The target is a GNAT family N-acetyltransferase from Mammaliicoccus: MFIRNATDNDIQTIYEIANEEGWQTFSVDKIRQLLMTSHIIVVEDNQEIVGYTRFLTDQNVTLYITEIIISKNHRKKGYAKASINYLQNLYPAIRIELLSENNGFYEKLNFRNIGTGYRLP

The starting binder is a nanobody of 118 residues: QVQLVESGGGLVQAGGSLRLSCAASGFTFGTAQTAWFRRAPGKEREFVAAILGNNDFTFYTDSVKGRFTISRDHAKNTVSLQMNSLRPEDTAVYYCGTRDEKRNTYYWGQGTRVTVSA

The predicted pose of the binder on its target:
Amino acid sequence: MFIRNATDNDIQTIYEIANEEGWQTFSVDKIRQLLMTSHIIVVEDNQEIVGYTRFLTDQNVTLYITEIIISKNHRKKGYAKASINYLQNLYPAIRIELLSENNGFYEKLNFRNIGTGYRLP
Amino acid sequence: QVQLVESGGGLVQAGGSLRLSCAASGFTFGTAQTAWFRRAPGKEREFVAAILGNNDFTFYTDSVKGRFTISRDHAKNTVSLQMNSLRPEDTAVYYCGTRDEKRNTYYWGQGTRVTVSA
């Protein structure tokens, strides 16, 4: 397994991963725009992209993970954990934050609950 | 010219140990992401262990955790995989791979065969 920054050549695969189970999250054009306005890292296994993490950061204080998506057939192999650890190595003093849909998973990774999230609208 | 060469494979009985080594020429591992993969007969290549970044962070697939140890020797420019308590399901060709971030490319070895007999 290797972890790297996404490139334009990865956009189609990121789209397929994001929409794998019929989730209507992003179009190809939207993912292209997000690559320009946010950061995307990918997990490669056997030269195949099996997951991605998109995040926003000031590169100094805060890194906010917007989503981590692992391909259905590659889940439970620790790729999400590896991606988070990659970000910690890249930004060793940074605060990594997210909104959880699976509290148990992030608690096992030593994330601390810091409060309630609100979204507008 | 970059070459990675694996060594240390062979035939071993279940419960035994092997130490695999990956040596690089034309490339210095340094802090580069370096990983071991394996391909069992009739199966796709799977991740085994990695050593990441400037703090030598290690990560293992669940089936080898506690039995295998990845390490890096900067003086010898090698990455090693110590494999203890070997099982028949560990039988595979083992490959080392590294990422060259500067060139945005990968280097791979040709593999070393490990056979674990019951």

Residues are numbered sequentially along each chain, with no antibody scheme. The site centres on the target's N-terminus, where Phe2 is surrounded by the binder's Gln33, Ala35, Phe37, Arg99, Tyr106 and Trp108. Alongside, the binder's CDR2 loop meets a target helix carrying Lys81, Ala82 and Asn85, while CDR3 reaches the target's Arg4 and Glu44.

Every structure and outcome here is a computed prediction about the interface, and nothing is measured. Each design is built on the reference, the best sequence so far, and compared with it.

## Design 1

Does N55Y+T98I+Y106K make the binder stick better? No, predicted binding is worse, and the start remains the reference. The binder's Tyr106 lies against target Phe2 and hydrogen-bonds to Glu44, whereas Asn55 and Thr98 only graze the target. Losing the ring may be the cost, but the variant cannot be placed reliably enough to tell.

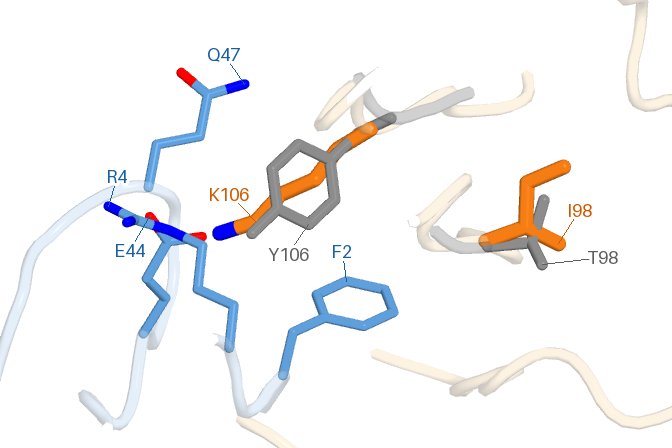
Y106K and T98I are laid onto the reference pose near target Phe2, Arg4 and Glu44, with old side chains gray, new ones orange and target residues blue. Throughout, dashed lines are the polar contacts of just the one model drawn; the discussion ignores those that don't recur across predictions.

## Design 2

Is T34V+L52F+Y106H a better binder than the reference? Yes, it is predicted to be far better, and it becomes the reference. In CDR2, Leu52 has no steady partner, but Phe52 reaches target Tyr86. His106 keeps the contact with target Phe2 and gives up Glu44, while position 34 makes no lasting contact either way. The new aromatic pairing is a plausible source of the gain, though no replacement is tested alone.

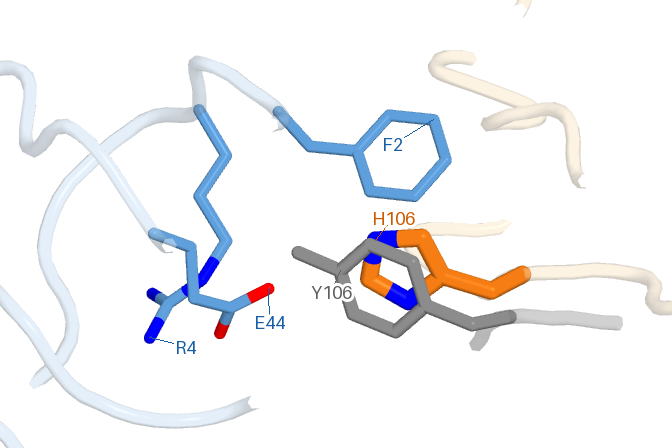
Y106H is shown with target Phe2, Arg4 and Glu44.

## Design 3

Where does F57R+F59L+E101F land relative to the reference? Far below it in the prediction, with no dependable pose. The binder's Phe57 rests on target Lys81, Ala82 and Asn85, and Phe59 covers Met1 and Lys77 through Tyr79. Removing both rings may undermine CDR2, although a bulky group in place of the lightly engaged Glu101 could also hurt.

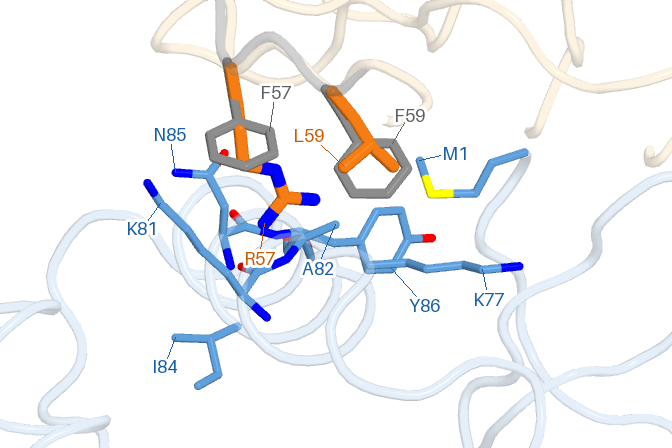
F59L and F57R are laid onto the reference pose near target Met1, Lys77, Lys81 and Asn85.

## Design 4

Does N55D+R99D+H106Y tighten binding? No, computed binding is far worse. The binder's Arg99 sits near target Arg4, so reversing its charge looks attractive, but it also lies against Phe2, which a short aspartate would cover poorly. Asn55, hydrogen-bonded to target Asn89, and His106, on Phe2, change too. With no trustworthy pose, the blame cannot be divided.

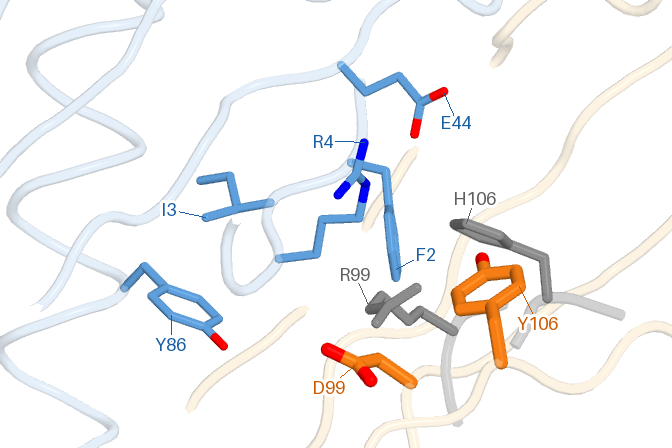
R99D and H106Y are shown with target Phe2, Arg4 and Glu44.

## Design 5

Is the H106L version a better binder? No, it is predicted to be far poorer. Leucine still touches target Phe2, as histidine does, but the binder's Asn55 loses its hydrogen bond to target Asn89 across the site. This single replacement suggests that hydrophobicity is not enough at 106, and that a flat ring suits Phe2 better.

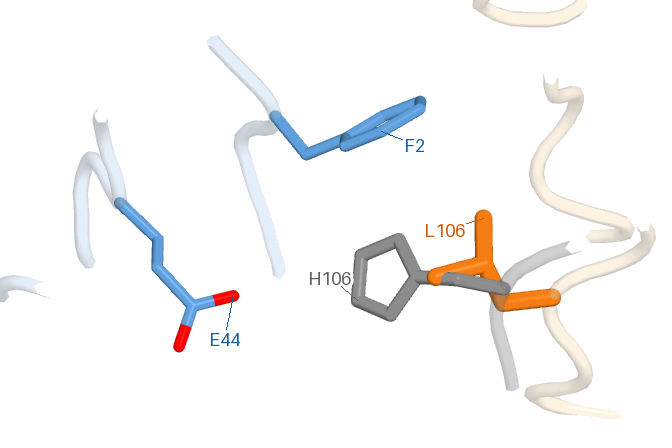
H106L is shown with target Phe2 and Glu44.

## Design 6

Where does G53S+F57L+E101D land? Far below the reference, as modelled. Leu57 touches target Asn85 and Asn89, leaving Lys81 and Ala82. The binder's Phe59 shifts from the target's Lys77 to Tyr79 stretch onto Ala82, and Phe52 picks up Met1 and Ile3. Ser53 and Asp101 hardly engage. The smaller side chain at 57 may let CDR2 settle less favorably.

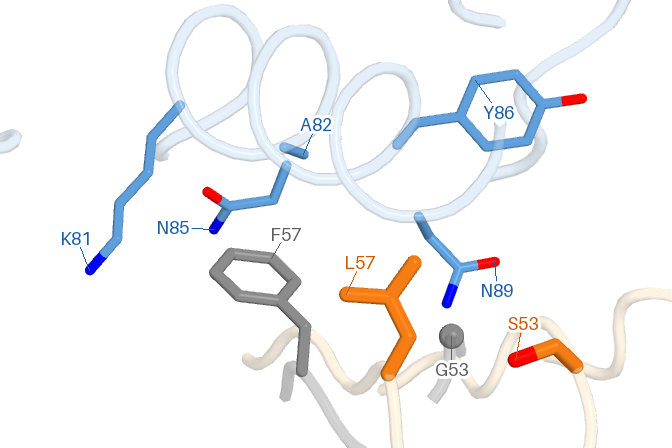
F57L and G53S are shown with target Lys81, Ala82, Asn85 and Asn89.

## Design 7

Does A50Y help the binder hold on? Yes, predicted binding improves, and this becomes the reference. Ala50 scarcely reaches target Met1, whereas tyrosine lies against both Met1 and Phe2, probably filling space beside these hydrophobic residues. Elsewhere, the binder's Phe52 gains contact with target Asn89, Asn55 hydrogen-bonds to Asn85, and Arg99 no longer holds its charge close to Arg4.

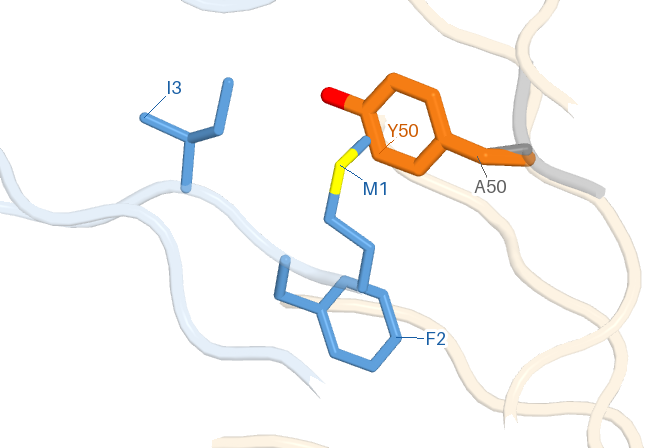
A50Y is shown with target Met1, Phe2 and Ile3.

## Design 8

Is G53S better than the reference? No, it is expected to bind more poorly. Serine packs against target Asn89 and hydrogen-bonds to it, where glycine only brushes it. However, the binder's Tyr50 loses target Phe2, and Arg99 again brings its charge near Arg4. A new hydrogen bond at the edge apparently fails to pay for disturbance at the centre.

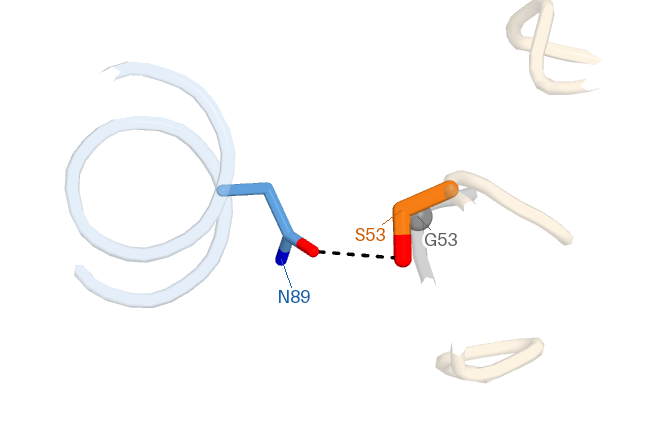
G53S is shown with target Asn89.

## Design 9

Where does F52Y fall relative to the reference? On par in the prediction, so Phe52 stays. Either ring rests on target Tyr86 and Asn89. The ring seems to do the work, with the added hydroxyl tolerated but bringing no evident benefit.

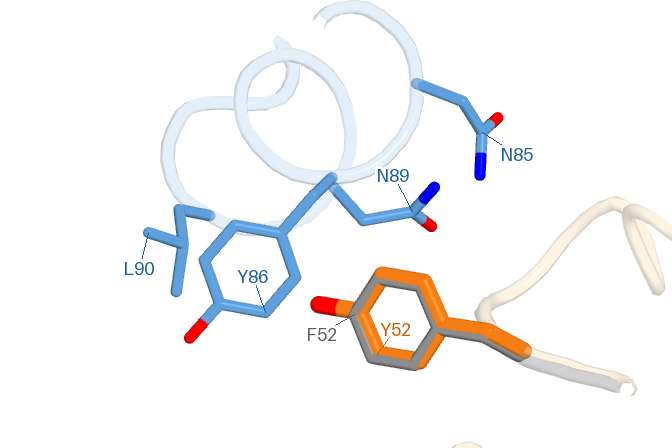
F52Y is shown with target Asn85, Tyr86, Asn89 and Leu90.

## Design 10

Does Y50A+N55D+G97A make the binder stick better? No, modelled binding is far worse. Ala50 gives up the packing on target Met1 and Phe2, and Asp55 loses the hydrogen bonds to Asn85 and Asn89, perhaps because its side chain cannot donate them. Ala97 gains contact with target Phe2 as the binder's Trp108 loses it. The losses at 50 and 55 are the likelier causes.

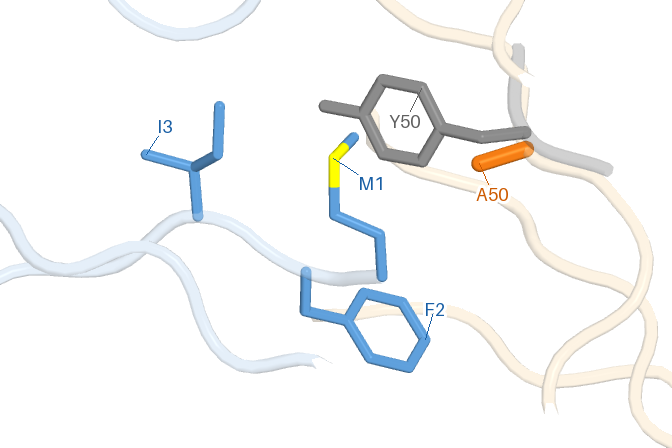
Y50A is shown with target Met1, Phe2 and Ile3.

## Design 11

Is Y50A+T105V+H106R the better binder? No, it is predicted to be far poorer, and its placement is uncertain. The binder's Thr105 has no steady partner, but Tyr50 and His106 both lie against target Phe2. Taking both rings away probably weakens the pocket around it.

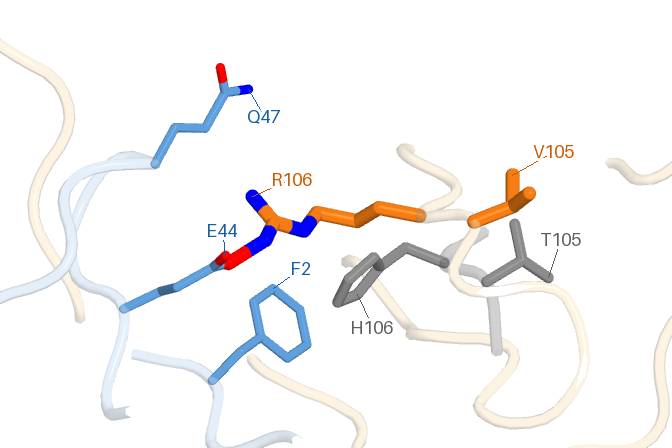
H106R and T105V are shown with target Phe2, Glu44 and Gln47.

## Design 12

Where does Q33V+Y50R+F59Y land? Far below the reference in predicted binding, without a reliable pose. The binder's Gln33 touches target Phe2, Ile3 and Tyr86 and hydrogen-bonds to the Ile3 backbone, which valine's side chain cannot do. Arg50 would put a charge beside hydrophobic Met1 and Phe2. Either could be costly, and the effect of the hydroxyl at 59 cannot be separated.

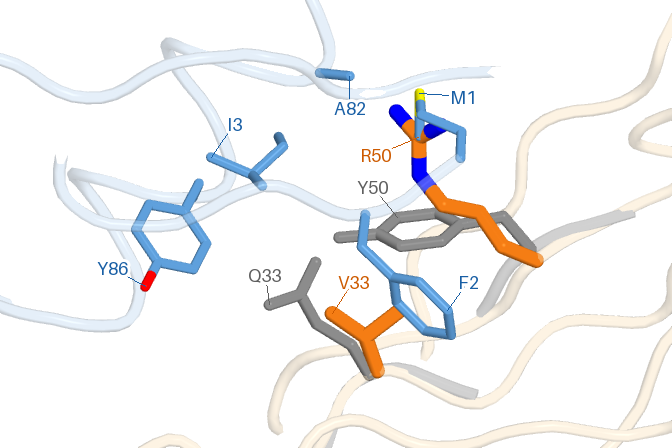
Y50R and Q33V are laid onto the reference pose near target Met1, Phe2, Ile3 and Tyr86.

## Design 13

Does Y50R+F59I+G97Y improve binding? No, the prediction is far worse and settles on no clear pose. The binder's Tyr50 and Phe59 both cover target Met1, and both rings go. Tyrosine in place of tiny Gly97 may also crowd target Phe2.

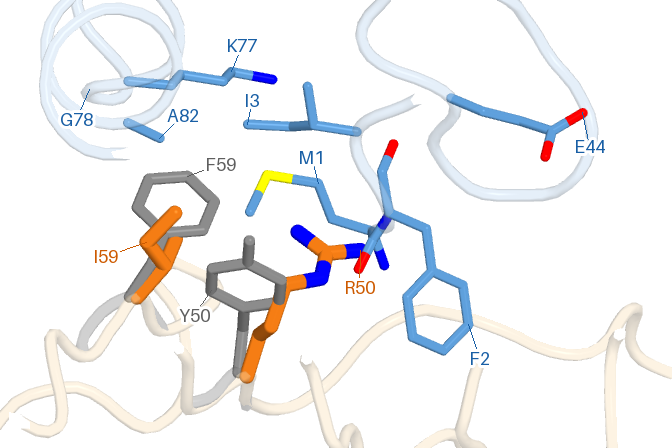
F59I and Y50R are laid onto the reference pose near target Met1, Phe2, Lys77 and Gly78.

## Design 14

Is the F57S version better than the reference? No, it is a poorer binder as computed. Serine hydrogen-bonds to target Asn85 but surrenders the ring's packing on Lys81, Ala82 and Asn85. The binder's Tyr50 also loses target Phe2, Asn55 its bond to Asn85, and Phe59 its contact with Tyr79. A broad ring on this helix appears to steady its CDR2 neighbours.

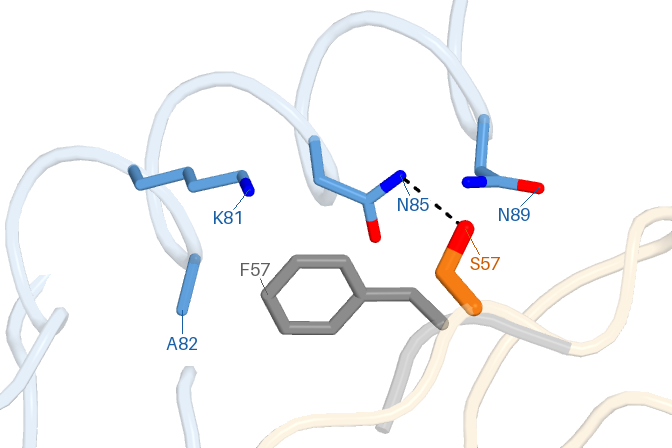
F57S is shown with target Lys81, Ala82, Asn85 and Asn89.

## Design 15

Where does Q33F+A35W+N55L stand? Far below the reference in the prediction, with no convincing pose. The new side chains cannot make the hydrogen bonds from the binder's Gln33 to target Ile3, or from Asn55 to Asn85 and Asn89. Ala35 already touches target Phe2, so tryptophan may have no room there.

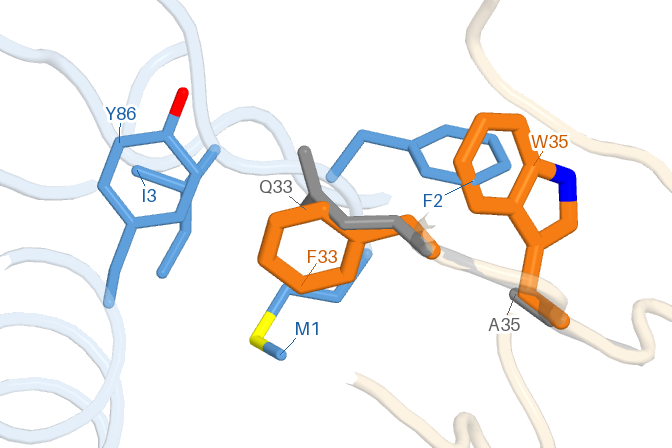
Q33F and A35W are laid onto the reference pose near target Met1, Phe2, Ile3 and Tyr86.

## Design 16

Does A35Y+F57L+R99E strengthen binding? No, it is expected to be far weaker, and the pose is unresolved. Tyr35 may crowd target Phe2, Leu57 removes the ring from the target helix, and Glu99 replaces an arginine that lies on Phe2 and Arg4. Any attraction between Glu99 and target Arg4 does not rescue the combination.

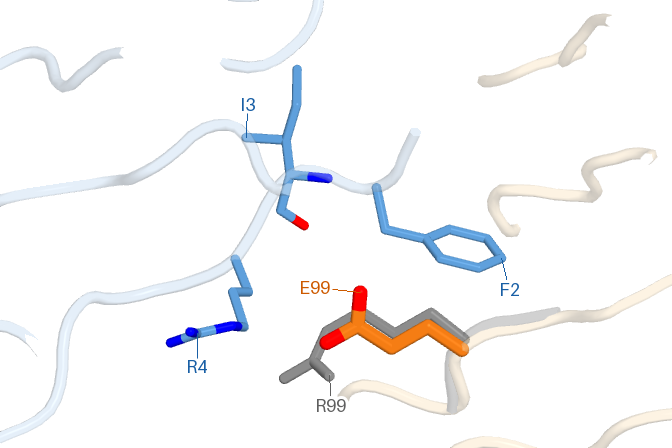
R99E is laid onto the reference pose near target Phe2, Ile3 and Arg4.

## Design 17

Is G97A+E101D+H106Y a better binder? Yes, it is predicted to be better, and it becomes the reference. Tyr106, the starting residue, keeps target Phe2 and restores the hydrogen bond to Glu44. Ala97 closes on Phe2 as the binder's Trp108 leaves it, and the shorter Asp101 loses the hydrogen bond that Glu101 makes to target Tyr86 in the previous reference. The gains plausibly outweigh the losses. Each replacement also appears in a far poorer design, so a combination's result is a weak guide to its parts.

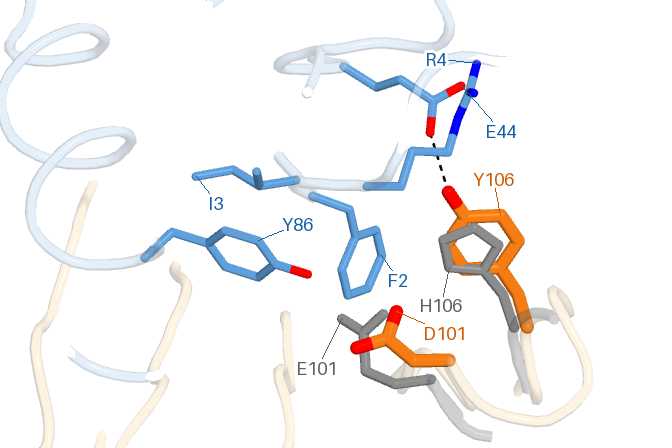
H106Y and E101D are shown with target Phe2, Arg4, Glu44 and Tyr86.

## Design 18

Where does F59V land relative to the reference? On par in predicted binding, so Phe59 stays. The ring covers target Met1, Lys77, Gly78 and Tyr79, whereas valine only skims Lys77, Gly78 and Ala82. A backbone hydrogen bond to target Asn46 passes from the binder's Phe47 to Arg45. The contacts do not explain why the lost packing costs so little.

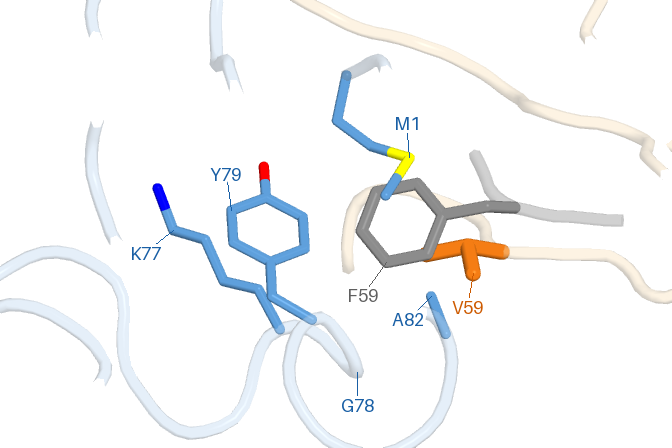
F59V is shown with target Met1, Lys77, Gly78, Tyr79 and Ala82.

## What the target asks of a binder

The best of the series is design 17, predicted to bind far better than the start and differing from it by T34V+A50Y+L52F+G97A+E101D: QVQLVESGGGLVQAGGSLRLSCAASGFTFGTAQVAWFRRAPGKEREFVAYIFGNNDFTFYTDSVKGRFTISRDHAKNTVSLQMNSLRPEDTAVYYCATRDDKRNTYYWGQGTRVTVSA

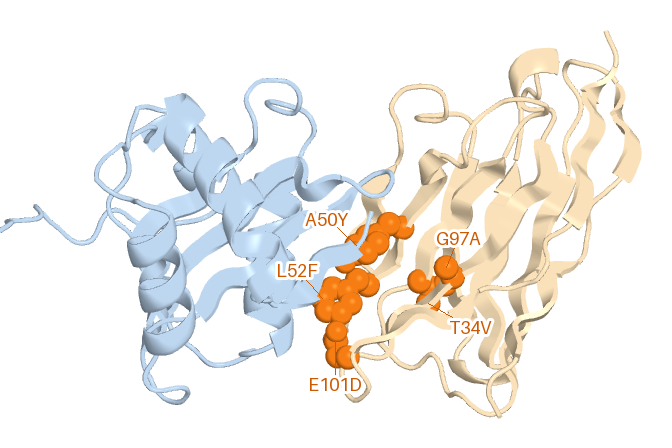
The final complex shows the target in pale blue and the binder in pale orange, with side chains that differ from the start as orange spheres.

The predictions favor a close enclosure of target Met1 and Phe2. The binder supplies rings at 37, 47, 50 and 106, small alanines at 35 and 97, and Gln33 bonding to the backbone of target Ile3. At 106, tyrosine or histidine serves, while leucine does badly. Arg99 remains despite its like charge with target Arg4, though acidic alternatives are tried only in combination.

Along the target helix, the predictions favor phenylalanine or tyrosine at binder position 52, phenylalanine at 57, and Asn55 bonding to target Asn85 and Asn89. Position 59 is more forgiving, at least of valine.

They disfavor trading packing for a hydrogen bond, as serine at 53 or 57 appears to do. Less certainly, because the evidence comes from combined replacements, they also disfavor arginine at 50, bulk at 35 or 97, and loss of the amides at 33 and 55.